A binder for this site on the DUF222 domain-containing protein from Mycobacteroides had to reconcile two kinds of chemistry. The largely helical surface mixed aromatic and aliphatic side chains, which benefit from being covered, with charged ones, which are costly to remove from water unless they find a partner.

Target sequence: MFENELFNTVDSITGWAGLGIRLSPELEKAVEVYETIRWTEVGHAFDIDIAKLAPADVESTIRDFAQHIITAWARQARLSPMGDAKLRMMSMSAAHIIKLSRQFAPEARDQLAVEFDTHAQAYTEAVQKLPEELTSESLIAAGPDAVSAYSAAQAEVEHLRQVRSWVSDIRGIPGLGVGDADLVLNVLRPSGIEQLHRLDAALHGNVDPVLGRIDPVFAAAVHEGVEFGINLPAESHRIRSELAYSPTIEFND

Starting nanobody (VHH): QVQLQESGGGLVQAGESLRLSCAASGGTDSITGMGWFRQAPGKEREFVASINVKYGATYAMDFVKGRFTISRDNSKNTLYLQMNSLKPEDTAVYYCAAEIFELGPNQIIMTLYWGQGTQVTVSS

Modelled complex:
Amino acid sequence: MFENELFNTVDSITGWAGLGIRLSPELEKAVEVYETIRWTEVGHAFDIDIAKLAPADVESTIRDFAQHIITAWARQARLSPMGDAKLRMMSMSAAHIIKLSRQFAPEARDQLAVEFDTHAQAYTEAVQKLPEELTSESLIAAGPDAVSAYSAAQAEVEHLRQVRSWVSDIRGIPGLGVGDADLVLNVLRPSGIEQLHRLDAALHGNVDPVLGRIDPVFAAAVHEGVEFGINLPAESHRIRSELAYSPTIEFND
Amino acid sequence: QVQLQESGGGLVQAGESLRLSCAASGGTDSITGMGWFRQAPGKEREFVASINVKYGATYAMDFVKGRFTISRDNSKNTLYLQMNSLKPEDTAVYYCAAEIFELGPNQIIMTLYWGQGTQVTVSS
């Protein structure tokens, strides 16, 4: 059970490349070793051509076959000694990857931020052209420029959601999860408690399907002037804690 | 039990492309990873590329990086290997493999299931 969670976590980390994250050379090497162990075939058959065996080779062949039986044959255990060794080496390698990924997570966040900031700005510009009360009726009534901006917001929101999901996923890495999951603060940096309350309200409110397609929390963030920024779980936890005890946080820029 | 059937092998000229398919059936919900291996005449079977099922992340060995692309159609439980810029040294029987994790009482059980293989021959 712990080992299954370990391997699932490594699979998640290897998926970071799909978001354009370039792993450090050390982490890349660790993944290479892990995948090499994972896909190393164990339990080969012992290949003897008995019809061609020379008498002079018999003693060495017996010794080699005995070694193969010892290492490769499963007996009463479910895994052969080779299979057990492979599983143990996978677990050790996975733990090493997890340690490296904890250290690398800030760099991964910084790499994502380059493209994320571009999408967040385009989303913000598009949402600012939309009617204040967004419905099918108000969108159509606002005319073709608003409809075009809505399409642009839809196109941009997908990347923002992917990065928000990445922050949720990295909470599963041992040592990175802090406090409760915080979908609101994964990629948003409210500077005041009232902004935070409005974002929380947008998460739980009844939502017209038109607004839902461009994410009601992100749209609320645009309307409140909330900064978009990728927060590691400890950073999100700190923001929520600090706003609970001090109504204003000043973000340096 | 998981069954794997490869197809798409054949004879091609160096520099050409070929696409292998591997159809998985029977117990496919337990598959956690899939991969391609190859075995050239007189050599041991060697790992080529893999994909994890949950996250779709891929890994390929250096000797095929940039030339071979592994992919999977989740809806059809079908694994693909797109082989470009083929070389005579790519000549081999190509095998599909599926990895299954099962929770035992005291440990994880990882089992590899194999297809029968498909021949790829690249002539100069």

All structures and changes in binding described here were computational predictions, not observations. Residues are numbered sequentially along each chain, without an antibody numbering scheme.

At the start, the binder's Phe37, Phe47, Ser50, Glu99 and Leu112 surrounded target Trp39. Binder Arg45 and Glu99 formed salt bridges with target Glu41 and Arg38, respectively. Among the binding loops, CDR2 lay against target Asp11, Thr14 and Glu35, while CDR3 covered target Phe7.

## Mutant 1: Y55H and I108L

Combining Y55H in CDR2 with I108L in CDR3 gave a poorer predicted binder than the starting design, which remained the running best. Binder Tyr55 had rested on target Asp11 and Ser12. Histidine left Ser12, met target Thr14 and Gly15, and hydrogen-bonded to the Asp11 backbone. Binder Leu108 kept the isoleucine's contacts with target Asn4 and Phe7 but lost Glu3. Either substitution could have been responsible, and a new hydrogen bond was evidently no guarantee of improvement.

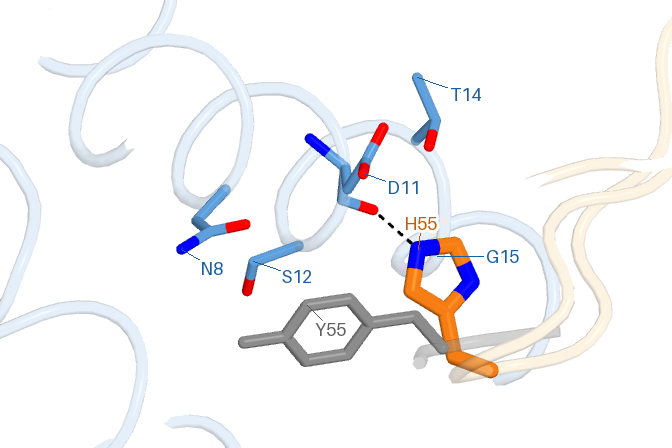
Y55H, with the old side chain in gray, the new one in orange, and target Asn8, Asp11, Ser12, Thr14 and Gly15 in blue. Throughout, dashed lines are the polar contacts of just the one model drawn; a bond that most other predictions lack is treated as absent in the text.

## Mutant 2: Q107R

The CDR3 substitution Q107R outperformed the starting design in silico and became the running best. Glutamine had leaned against target Arg78. Arginine instead lay along target Leu79 and Leu87 and formed a salt bridge with Asp84, while binder Tyr59 gained a hydrogen bond to target Thr36. With its hydrocarbon stem and charged tip, arginine suits leucines beside an acid, and this fit apparently outweighed the nearby positive charge of target Arg88.

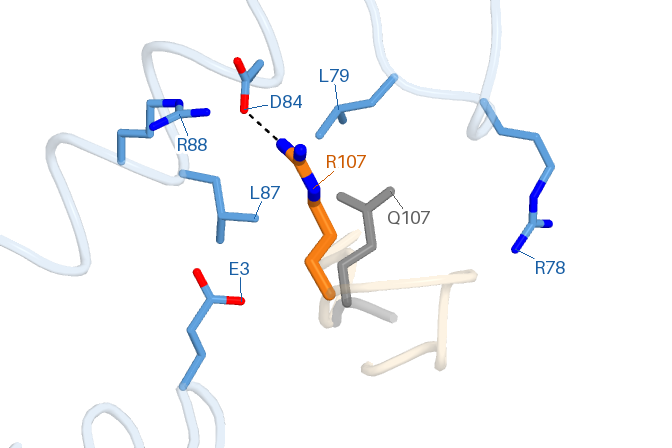
Q107R among target Glu3, Arg78, Leu79, Asp84, Leu87 and Arg88.

## Mutant 3: T111E

Adding T111E in CDR3 made a poorer predicted binder than the running best, so it was dropped. Neither side chain touched the target consistently, yet the nanobody shifted. Despite new CDR2 contacts, binder Arg45 lost its salt bridge with target Glu41, and binder Ser50 switched its hydrogen bond from target Trp39 to Glu35. The added charge may have acted indirectly, by favoring a different placement.

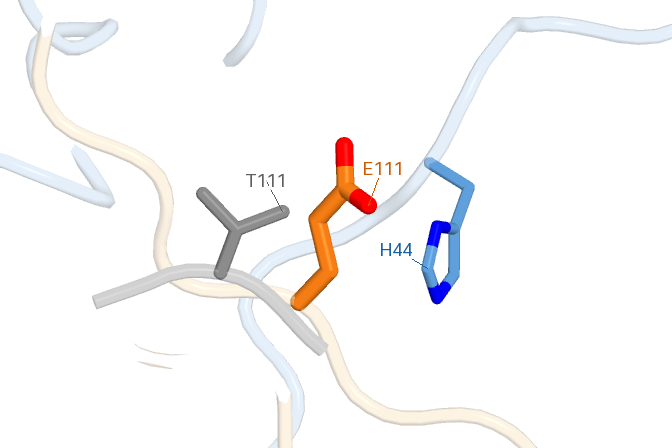
T111E shown with target His44.

## Mutant 4: I108H

I108H in CDR3 underperformed in silico and was set aside. Isoleucine had sat against target Glu3 and Asn4, whereas histidine only grazed them, along with Leu79 and Leu87. Elsewhere, the binder gained a hydrogen bond to target Glu41 but lost those to Thr14 and Thr36. A flat, polar ring probably filled this space less well than a branched hydrocarbon.

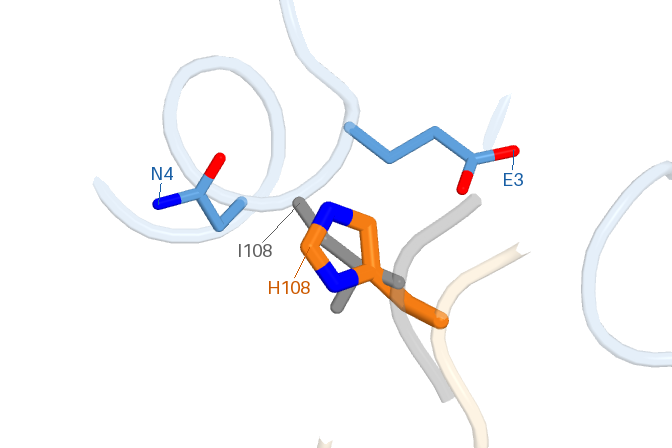
I108H beside target Glu3 and Asn4.

## Mutant 5: P105R and I108L

The CDR3 pair P105R and I108L left predicted binding about the same, and neither was kept. Binder position 105 had no lasting target contact as either proline or arginine. Binder Leu108 retained target Glu3 and Asn4 and added Phe7. Exchanging one aliphatic side chain for another thus seemed tolerable, at least in this combination.

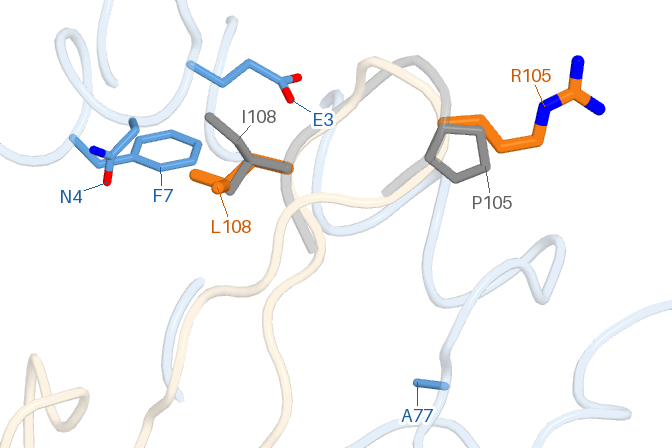
P105R and I108L with target Glu3, Asn4, Phe7 and Ala77.

## Mutant 6: R107L and I108F

With R107L and I108F in CDR3, the nanobody was a poorer predicted binder, and the running best stood. Binder Leu107 still touched target Leu79 but gave up Leu87 and the Asp84 salt bridge. Binder Phe108 met target Asn4 and Phe7 and left Glu3. Losing the charge pair was a plausible cause, although the bulkier phenylalanine could also have contributed.

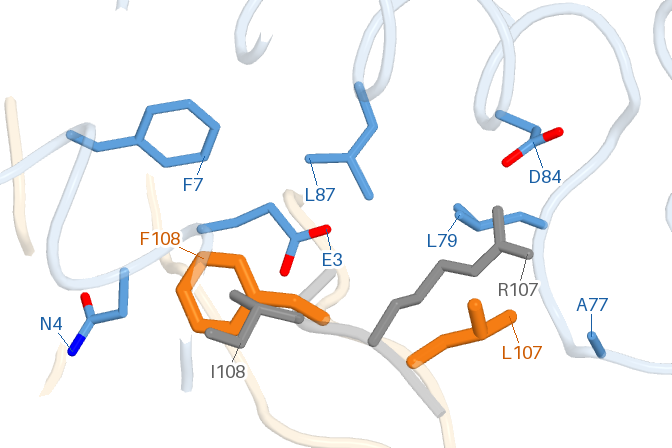
R107L and I108F with target Glu3, Asn4, Phe7, Leu79, Asp84 and Leu87.

## Mutant 7: S50D and Y59R

S50D and Y59R, both in CDR2, underperformed severely in silico and were discarded. Binder Ser50 had hydrogen-bonded to target Trp39, and binder Tyr59 had lain across target Glu32 and Glu35. The mutant could not be placed reliably, so its contacts were unknown. Burying aspartate against tryptophan may have been costly, but its effect could not be separated from the arginine's.

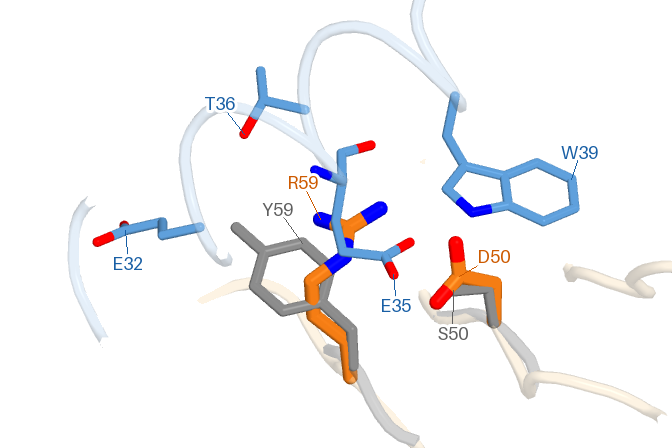
S50D and Y59R laid onto the earlier design's pose, with target Glu32, Glu35, Thr36 and Trp39.

## Mutant 8: M34S

M34S in CDR1 yielded a poorer predicted binder and was not retained. Both side chains merely brushed target Trp39, and although binder Tyr59 lost its hydrogen bond to target Thr36, the contacts offered little explanation. This position usually points into the nanobody core, so a small polar residue may have weakened support for the loops.

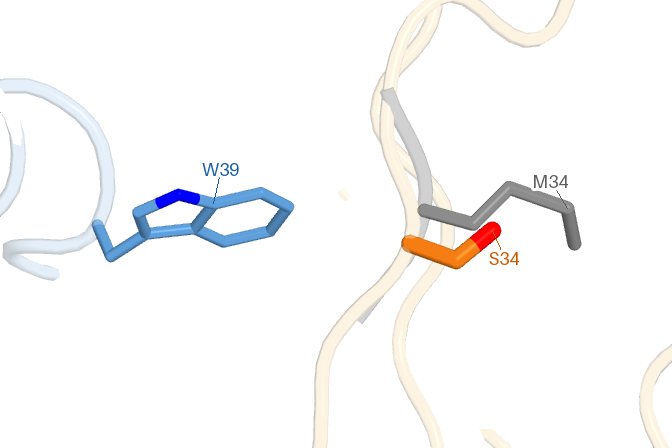
M34S near target Trp39.

## Mutant 9: G35W and R107N

Pairing G35W in CDR1 with R107N in CDR3 produced a far poorer predicted binder, which was rejected. No trustworthy arrangement of the complex emerged. Binder Gly35 had been at the edge of target Trp39, where a large ring might crowd the surrounding residues. Asparagine at binder position 107 also lacked the charge for a salt bridge with target Asp84. Either change, or both, could have mattered.

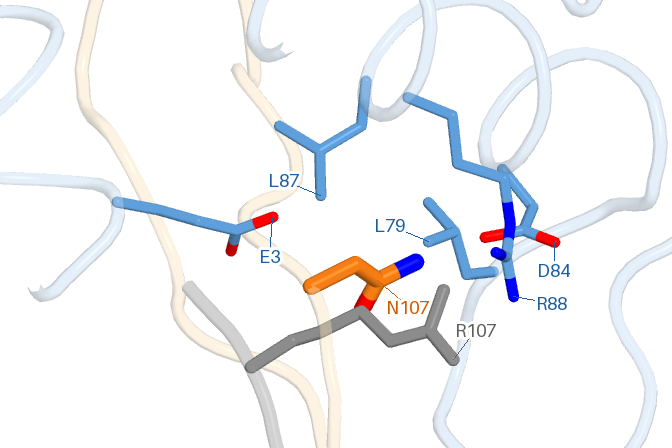
R107N laid onto the earlier design's pose, with target Glu3, Leu79, Asp84, Leu87 and Arg88.

## Mutant 10: M110V

M110V in CDR3 roughly matched the running best in silico and did not replace it. Methionine had reached target Met90, while the shorter valine only skimmed target Leu87. That particular methionine contact therefore appeared to contribute little.

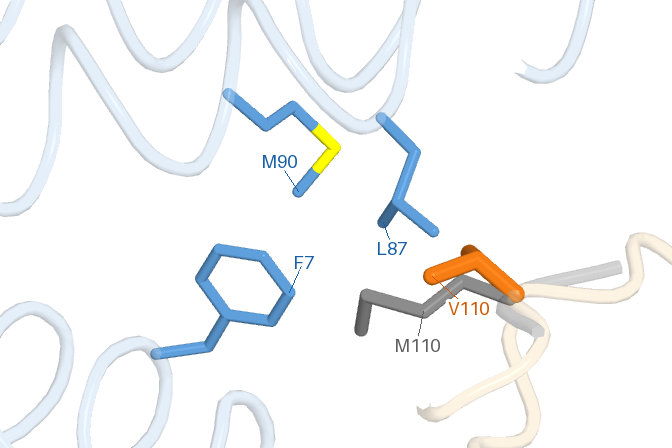
M110V with target Phe7, Leu87 and Met90.

## Mutant 11: N52S

Predicted binding was essentially unchanged by N52S in CDR2, so asparagine stayed. Serine remained against target Asp11 but lost the hydrogen bonds to its backbone and to target Thr14. The bond from binder Tyr59 to target Thr36 disappeared too. These bonds may have offered little net gain, as is common when water can satisfy the same groups.

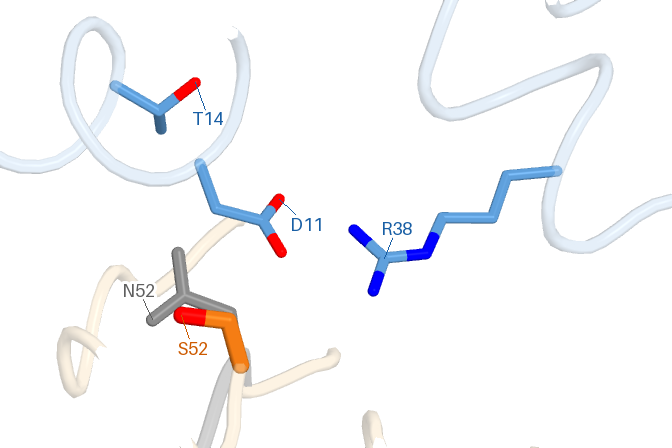
N52S with target Asp11, Thr14 and Arg38.

## Mutant 12: A57S and Y59W

Together, A57S and Y59W in CDR2 gave a better predicted binder, and both joined Q107R in the running best. Binder Ser57 kept alanine's contact with target Thr14 and added a hydrogen bond, as binder Asn52 exchanged its own bond to Thr14 for one to target Asp11.

Binder Trp59 covered target Glu32 and Glu35 as tyrosine had, extended to Val31, and hydrogen-bonded to Glu35 instead of Thr36. Tryptophan offers a broad nonpolar face and an NH donor, a plausible match for valine among glutamates. The gain could be credited only to the pair.

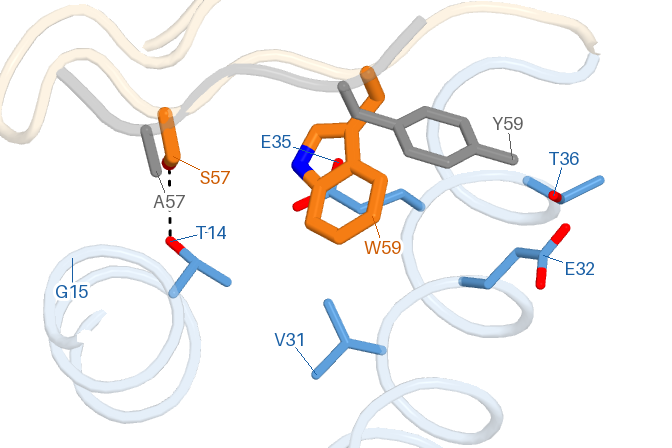
A57S and Y59W with target Thr14, Gly15, Val31, Glu32, Glu35 and Thr36.

## Mutant 13: W59Y and T111E

The CDR2 reversion W59Y, combined with T111E in CDR3, underperformed by a wide margin in silico and was dropped. Binder Tyr59 kept target Val31 and Glu35, left Glu32 and moved its hydrogen bond to Glu28. Binder Glu111 met target His44 and bonded to the Ala45 backbone. As in mutant 3, the nanobody shifted, breaking the links from its Arg45 and Ser50 to target Glu41 and Trp39. That resemblance cast suspicion on the glutamate and left the tryptophan's own value unresolved.

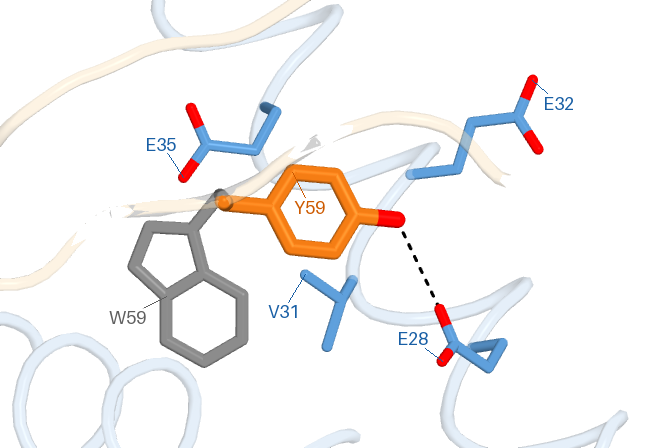
W59Y, with the old binder laid onto the new pose, beside target Glu28, Val31, Glu32 and Glu35.

## Mutant 14: G104V and I109V

G104V and I109V in CDR3 came out about level with the running best in silico and were not adopted. Binder Val104 reached target Ala77, where glycine had had no regular partner, while binder position 109 remained peripheral to target Leu79. Binder Glu102 gained a salt bridge with target Arg78, but binder Arg107 lost contact with target Leu87. These changes may have been minor or may have cancelled.

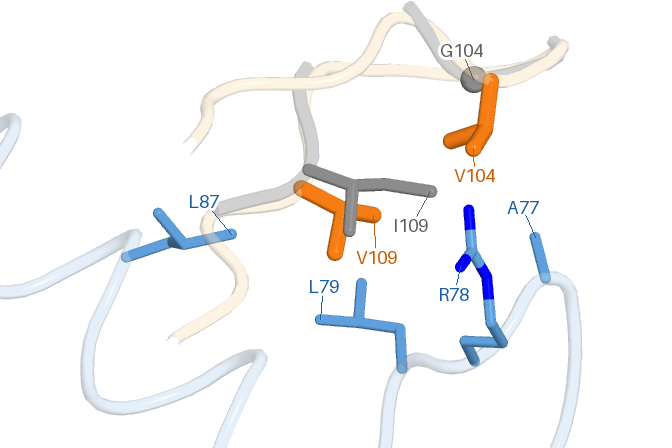
G104V and I109V with target Ala77, Arg78, Leu79 and Leu87.

## Mutant 15: T111E

Made alone on the running best, T111E gave a far poorer predicted binder and was discarded. Like the threonine, the glutamate found no stable target partner. The nanobody moved again, losing the salt bridge from its Arg45 to target Glu41 and the hydrogen bond from its Ser50 to target Trp39. Every mutant containing T111E shared these losses, suggesting that both interactions helped seat the binder. This substitution could thus have accounted for mutant 13, though the contacts did not reveal why it caused a shift.

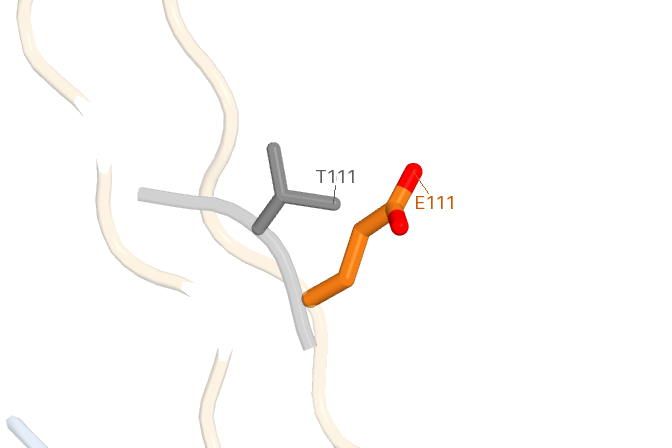
T111E, with no target residue close enough to be drawn.

## Mutant 16: S50F and W59A

The CDR2 substitutions S50F and W59A greatly underperformed in silico, leaving the running best in place. The mutant had no dependable docked position. Phenylalanine removed the hydroxyl that bonded to target Trp39 and may have been too large, while alanine removed the ring covering target Val31, Glu32 and Glu35. As in mutant 7, the two positions' effects could not be disentangled.

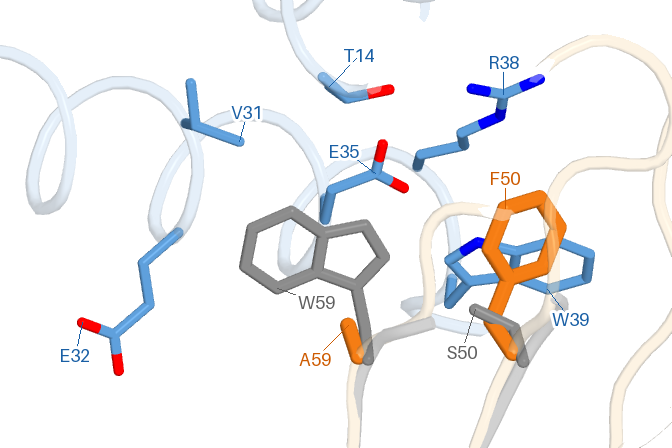
S50F and W59A laid onto the earlier design's pose, with target Thr14, Val31, Glu32, Glu35, Arg38 and Trp39.

## What the predictions favored

The overall best was mutant 12, carrying Q107R, A57S and Y59W. It was a far better predicted binder than the starting design, with a confidently modelled interface.

Final sequence: QVQLQESGGGLVQAGESLRLSCAASGGTDSITGMGWFRQAPGKEREFVASINVKYGSTWAMDFVKGRFTISRDNSKNTLYLQMNSLKPEDTAVYYCAAEIFELGPNRIIMTLYWGQGTQVTVSS

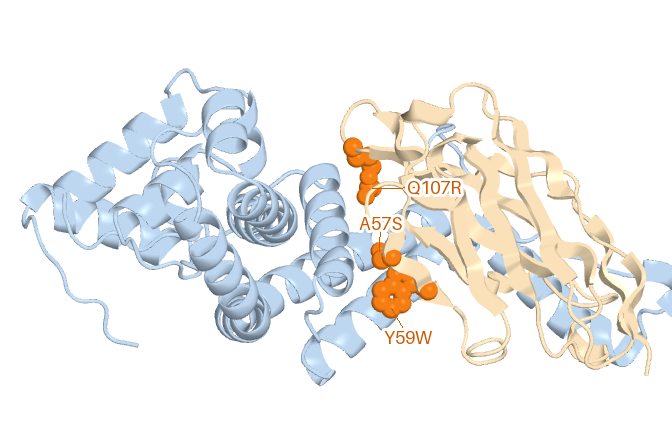
The whole final complex, with the target pale blue, the binder pale orange, and the side chains changed by A57S, Y59W and Q107R as orange spheres.

The predictions favored enclosing target Trp39 with the binder's hydrophobic Phe37, Phe47 and Leu112 and its small, hydrogen-bonding Ser50, flanked by salt bridges from binder Arg45 and Glu99 to target Glu41 and Arg38. These roles were inferred largely from contacts, since none of those residues was changed alone.

In CDR3, the preferred choices were arginine at 107, which finally paired with target Glu3 and Asp84 while covering Leu79 and Leu87, and an aliphatic residue at 108, which joined binder Phe101 on target Phe7. In CDR2, the favored combination was a small hydroxyl residue at 57 for target Thr14 and a large aromatic donor at 59 for target Val31 and Glu35. Binder positions 52, 104, 105, 109 and 110 tolerated the substitutions tried.

The predictions argued against glutamate at binder position 111, serine at 34 and histidine at 108. With less certainty, because the changes came in pairs, they also discouraged charge or bulk at 50, bulk at 35, and removal of the aromatic ring at 59 or the arginine at 107.